Client: A tryptophan near the end of the target chain sits at the binding site, among aliphatic and charged residues. The target is a DUF3024 domain-containing protein from Paenibacillus, and the design is a 66-residue minibinder.

Target: MDPFTRRRVGQILDGYIQLKVPRQVRDSVRLTYKTEGNRLTLTEHRPSADRRGWSGTDIVQFRLDGKRWTVFTSTGPDEWSLVESIRPAEDFEQQLEQVELDHEGLFWNPDLSSEQV

Starting design: QSPSNFRFNPRLALRSRYWRLLVRRKGMSLDEFRAVVRENFGPVLSDEEIERYYYAYKAAAAAAAQ

Computed backbone of the complex, before any changes:
């Protein structure tokens, strides 16, 4: 991924994360992203069971293929499946909006019953 | 303030599990919740909308806790 694209996507994600996770809960949950080549992975972190650190769960991976962003959902450790309902597109904000909308319940499963009340 | 080119909908954000957690976490008052919403989204949401989100999340938090 070229430096300009990485910077632009980083700015978009920084703003998204800032609004999605209010600072008042960030001692209990955080969202981070990481780029590796043409892949960008958004990960949710929660305190580990032993409270010695943070445990991460991958939420979504964006892959830049030529000029288009494709969206993948996690199906297990280091396993990803294409989200066919989100068509590839050049506009990263468009893809992030589709992930936020989450019409199929793949990313932000509203039933997080494992969360503390 | 949000980035200039991002079209993040404040109402979708407030439905998220993270904003629901805010209300659940420490018995946040309506006044505290309104202040946090105003800090993040400015005047986009009316006081009535903010109150509806608050009481919906407080009721859901009470049910989920017990």

How do they meet?

Consultant: That tryptophan, target W108, touches binder R17 and Y18, which both also engage target E44. The binder's second helix lies along target P22, Q24 and V25, while its early loop reaches target Y16. All structures and outcomes here come from computation, with none measured in an experiment.

Client: The first trial is L21F. Binder L21, in the second helix, rests against target V25. What happens?

Consultant: The design is less likely to bind, by the model. The ring keeps target V25 and adds S28, but probably fits this loop less comfortably than leucine. L21 stays.

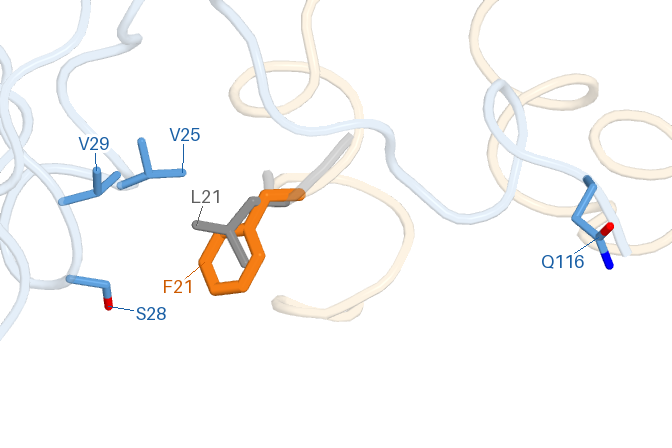
L21F beside target V25 and S28, with the old side chain gray, the new one orange and target residues blue. Here and below, any dashes link polar atoms that lie close in one sampled model; some don't hold up in repeat predictions, and the text doesn't count them.

Client: What about R7G, L22F and R24Q together? Binder R7 grazes target E93, L22 meets target P22, Q24 and V25, and R24 forms a salt bridge with target E115 while also contacting Q116 and V117.

Consultant: By the model, binding is far less likely, and all three are dropped. The binder cannot be placed reliably, so there are no new contacts to interpret, and this trial alone cannot assign blame.

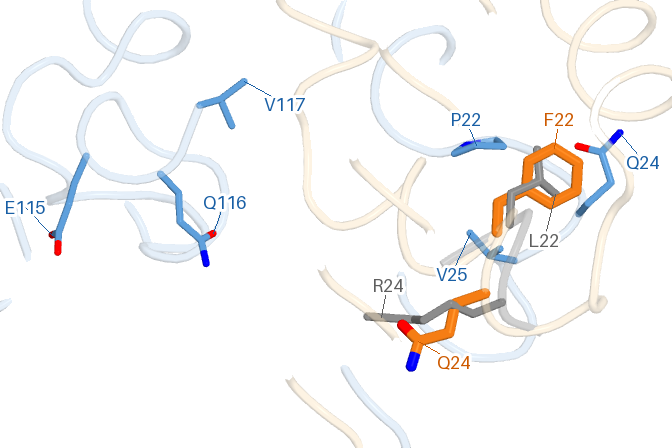
L22F and R24Q, with target P22, Q24, V25 and E115 to V117.

Client: And L12M? Binder L12, in the first helix, touches target E100 and L101.

Consultant: This one is more likely to bind, by the model, and becomes the working design. M12 keeps only target E100. Its flexible, unbranched chain may settle more easily against that helix, though the contacts alone do not explain the gain.

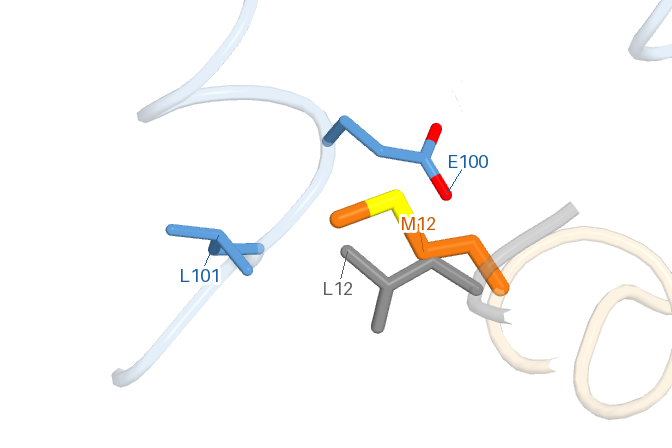
L12M next to target E100 and L101.

Client: Y53F changes a residue in the binder's fourth helix that has no lasting contact with the target.

Consultant: The model makes it less likely to bind, so Y53 stays. F53 reaches target V117 and binder R7 pairs with target D91. However, binder F6 loses target E97, and binder W19 loses the working design's hydrogen bond to the backbone of target K20. Those losses may outweigh the gains.

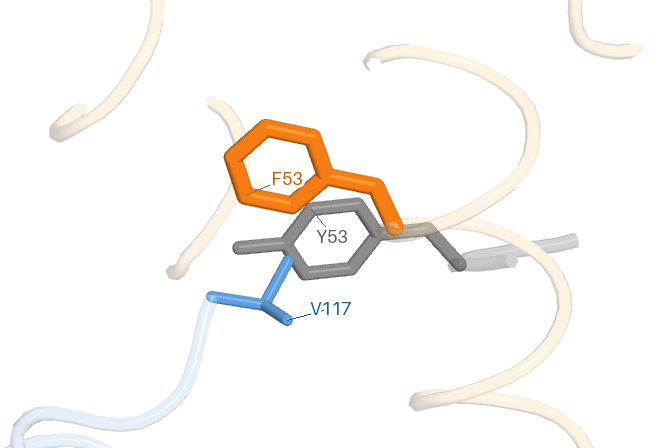
Y53F with target V117.

Client: How does S2F fare? Binder S2, in the opening loop, has no regular partner on the target.

Consultant: Binding is predicted to be less likely, and the substitution is set aside. F2 finds no partner either, and the bond from binder W19 to target K20 disappears. Nothing local accounts for that.

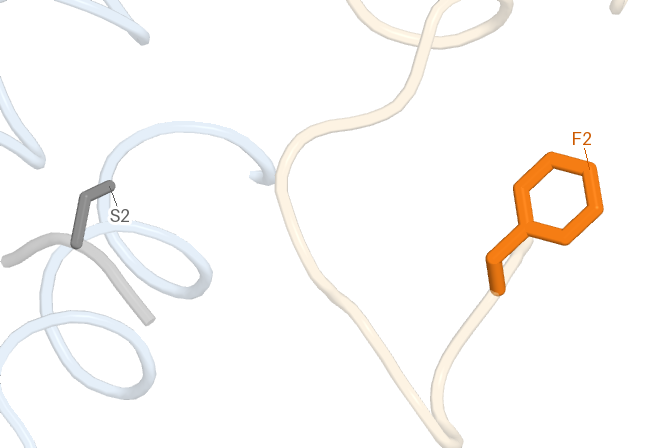
S2F, with the old binder laid onto the new pose and no target residue near enough to draw.

Client: Next is F41L, in the binder's third helix, where F41 leans on target L19.

Consultant: Leucine leaves the design less likely to bind, by the model. It still touches target L19, and binder A13 and S16 gain contacts, but binder L22 loses target P22 and Q24, and binder W19 loses target K20. The larger ring may help seat the neighbouring helix, and it stays.

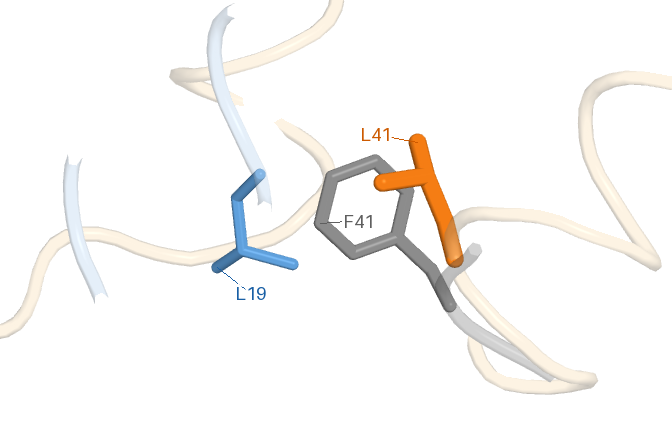
F41L by target L19, with the old binder laid onto the new pose.

Client: What does L22F do alone, where the leucine lies against target P22, Q24 and V25?

Consultant: The design is far less likely to bind, by the model, so L22 remains. F22 touches the same residues and binder R25 gains a bond to the backbone of target Q24, but binder W19 loses its bond to target K20. A rigid ring probably fits this surface poorly. That could account for the earlier triple substitution's result, without clearing its other members.

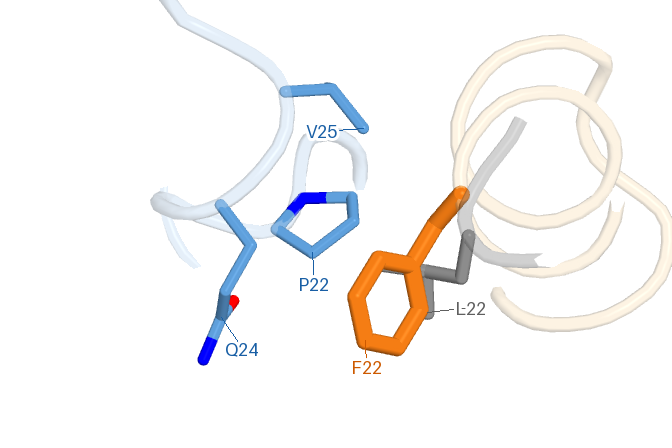
L22F against target P22, Q24 and V25.

Client: And F8W? Binder F8, in the early loop, nestles among target Y16, L19, K20 and E100.

Consultant: It comes out less likely to bind in the model, and is dropped. The binder shifts and W8 loses target E100, as does binder F6, while binder W19 loses its bond to target K20. The indole may be too bulky for this space between target helices.

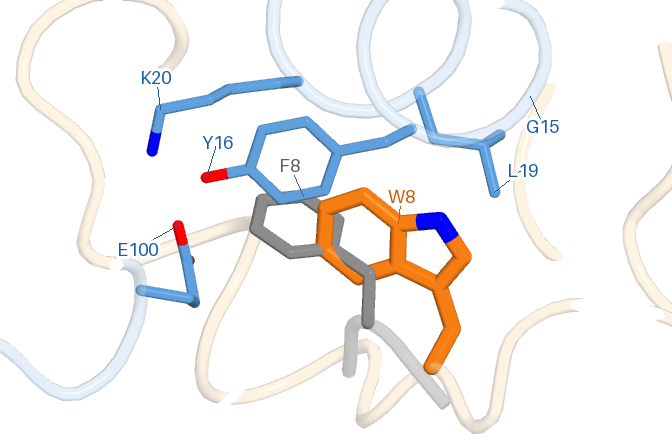
F8W among target Y16, L19, K20 and E100.

Client: Suppose S2F, M28F and F41L come together. Binder loop residues S2 and M28 make no consistent contact, while F41 touches target L19.

Consultant: The combination is less likely to bind, by the model, and none of it is kept. Neither new ring engages the target, and L41 stays on target L19. In the shifted pose, binder A13, S16 and R25 gain contacts while F6 loses target E100. S2F and F41L each hurt alone, so the effect of M28F is unclear.

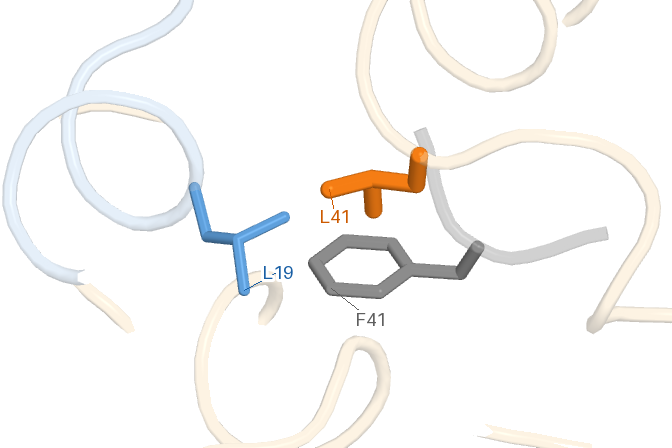
F41L beside target L19.

Client: What of N40H? Binder N40, in the third helix, only brushes target Q18 and L19.

Consultant: Binding becomes far less likely, by the model, so N40 stays. H40 hydrogen-bonds to the backbone of target Q18. Elsewhere, binder F6 trades target E97 and E100 for I12, and binder R7 picks up target D91 and Q94. The new bond may come at the price of a poorer position for the early loop.

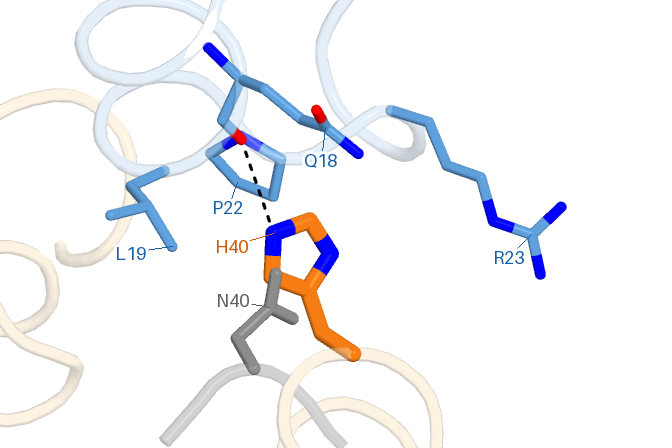
N40H near target Q18, L19, P22 and R23.

Client: Now S2F, F8Y and A60E. Binder S2 and A60, the latter in the fourth helix, lack stable contacts, and F8 meets target Y16, L19, K20 and E100.

Consultant: Together they make the design more likely to bind, by the model, and all three enter the working design. Y8 keeps the same partners, F2 skims target Q94, and E60 stays uninvolved. Binder R25 gains a bond to the backbone of target Q24, while binder W19 loses its bond to target K20. Tyrosine's hydroxyl may suit its charged neighbours, but no substitution can take the credit alone.

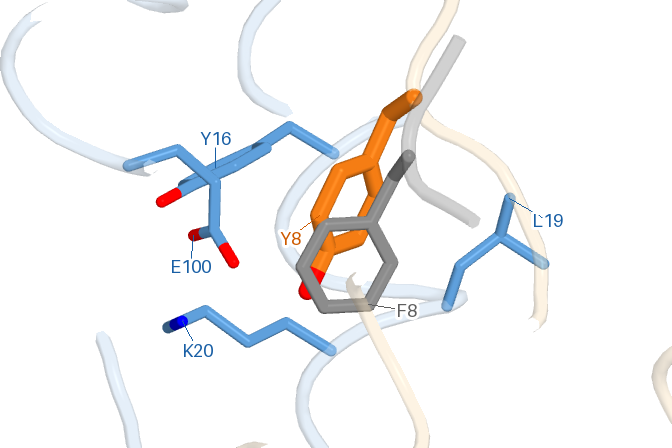
F8Y among target Y16, L19, K20 and E100.

Client: How about F6S, M12H and R24K? Binder F6 lies on target E93, L96, E97 and E100, and M12 on target E100. Binder R24 by now has no persistent partner.

Consultant: By the model, this design is less likely to bind, and it is discarded. The pose moves, S6 leaves the target helix, H12 switches to target L101, and K24 remains free. Binder S4 also loses target Q94 and E97, although binder Y18, K26 and M28 gain contacts. Losing the F6 ring is a plausible cause, but this trial does not isolate it.

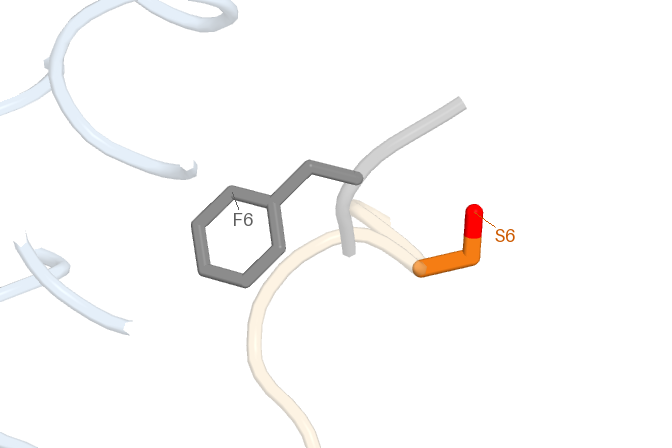
F6S, with the old binder laid onto the new pose and no target residue within drawing range.

Client: And R24Q by itself, at that unengaged position in the binder's second helix?

Consultant: The model rates it more likely to bind, so it joins the working design. The glutamine has no firm contact either, but binder Y18 regains target W108 and binder W19 regains its bond to target K20. Binder R25 gives up target Q24 and D27 and approaches the like-charged target R46. Any benefit seems indirect, perhaps through better seating of the helix.

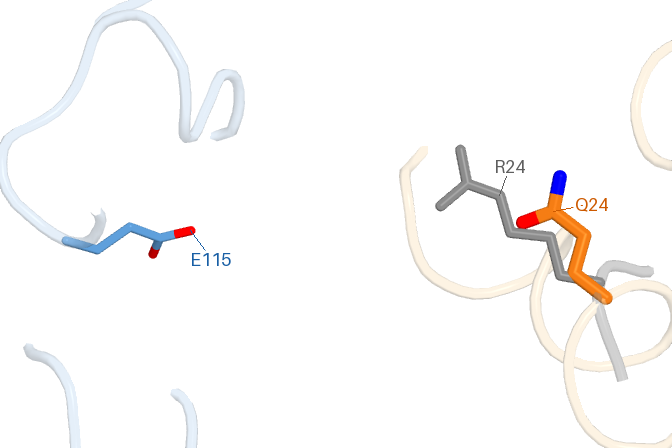
R24Q with target E115.

Client: S16N alters a binder loop residue that lightly touches target K20. What follows?

Consultant: The design is less likely to bind, by the model, and S16 stays. N16 also just grazes target K20, while binder M12 loses target E100. The larger side chain may disturb the loop without adding a useful bond.

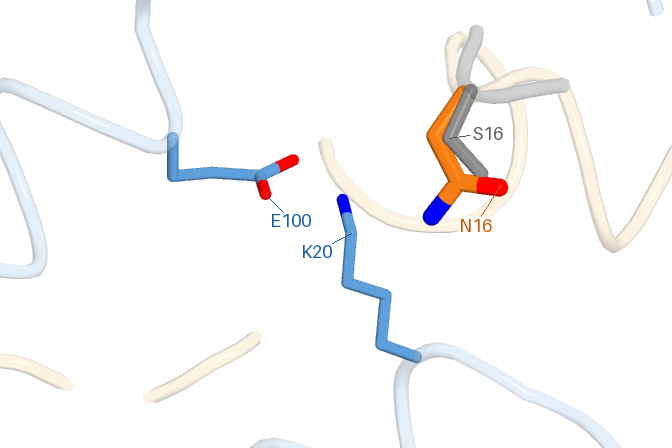
S16N near target K20 and E100.

Client: What about A13F? Binder A13, in the first helix, makes glancing contact with target L19.

Consultant: The prediction is that binding is less likely, so alanine stays. F13 reaches target Y16, L19, K20 and E100, but the pose shifts and binder Y8 loses target L19, K20 and E100. The two rings appear to compete for the same space.

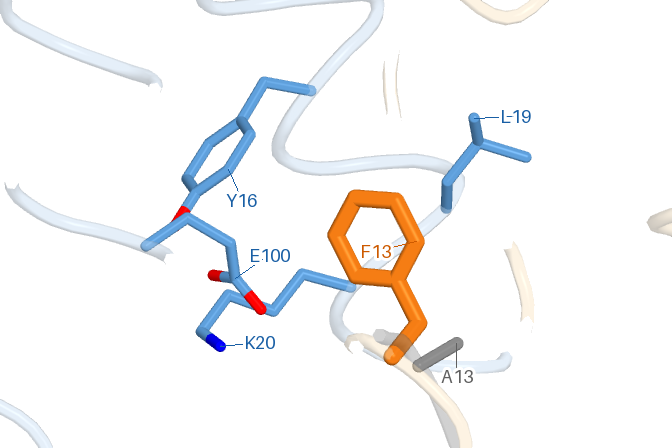
A13F among target Y16, L19, K20 and E100.

Client: And W19I? Binder W19, in the second helix, covers target P22 and hydrogen-bonds to the backbone of target L19 and K20.

Consultant: That design is far less likely to bind, by the model, and W19 is retained. Isoleucine still touches target P22, but its side chain cannot donate a hydrogen bond. Binder F6, Y8 and M12 also lose contacts, despite new ones for M12 and E39. The indole probably matters for both its broad face and its NH group.

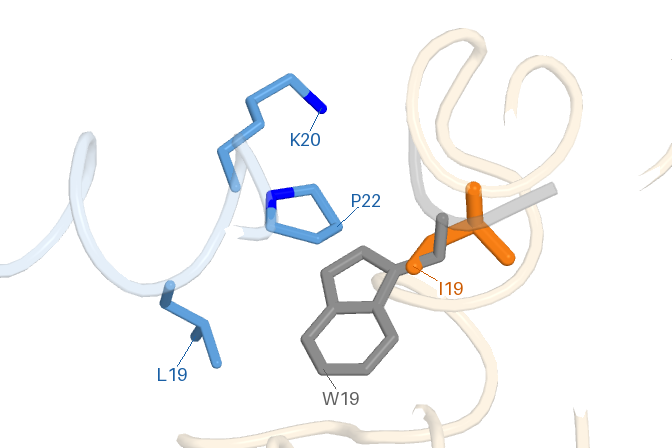
W19I beside target L19, K20 and P22.

Client: What does F6D do? The ring of binder F6 now spans target Y16, E93, L96, E97 and E100.

Consultant: Aspartate makes binding less likely, by the model, so F6 stays. D6 holds no lasting contact and the binder shifts. Serine also lost contact here, which suggests that the hydrophobic ring matters, and the target's glutamates may additionally repel aspartate.

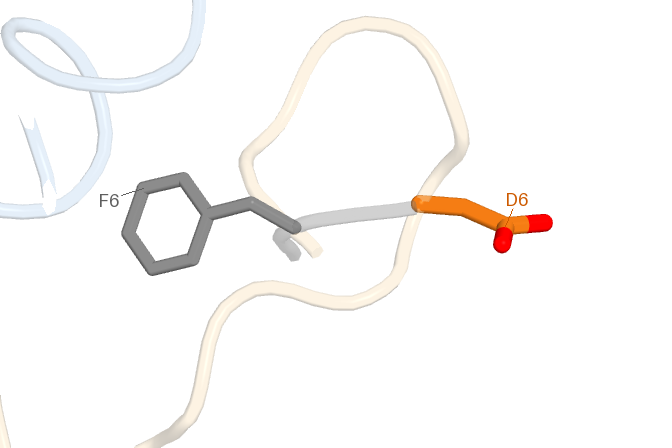
F6D, with the old binder laid onto the new pose and no target residue close enough to show.

Client: Which design is best overall?

Consultant: The working design carrying S2F, F8Y, L12M, R24Q and A60E. By the model, it is far more likely to bind than the start, and its interface is predicted with confidence.

Final design: QFPSNFRYNPRMALRSRYWRLLVQRKGMSLDEFRAVVRENFGPVLSDEEIERYYYAYKAEAAAAAQ

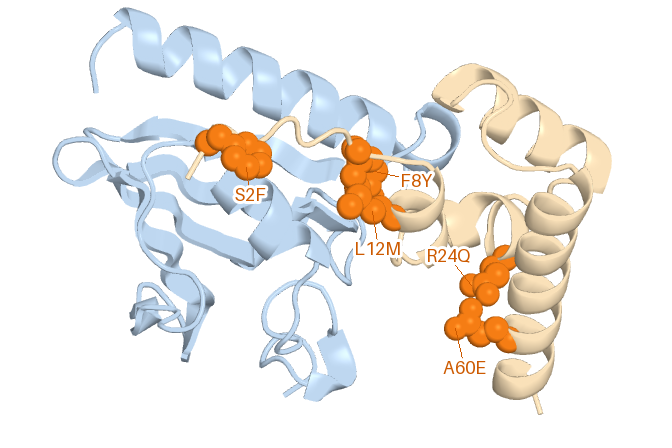
The whole final complex, with the target pale blue, the binder pale orange and side chains that differ from the start as orange spheres.

Client: So what does this target want from a binder?

Consultant: Against the target helices bearing Y16 and E100, the predictions favor phenylalanine at binder position 6, a single aromatic ring at 8 and methionine at 12. Along target L19 to V25, they favor tryptophan at binder position 19, leucines at 21 and 22, and phenylalanine at 41. Glutamine is preferred to arginine at binder position 24, apparently indirectly. Binder R17 and Y18 hold target E44 and W108 in the model, though no trial tests them.

The predictions disfavor removing the rings at binder positions 6, 19 and 41, and adding bulk through tryptophan at 8, phenylalanine at 13, 21 or 22, asparagine at 16 or histidine at 40. A new contact tends not to help when it displaces those already in place.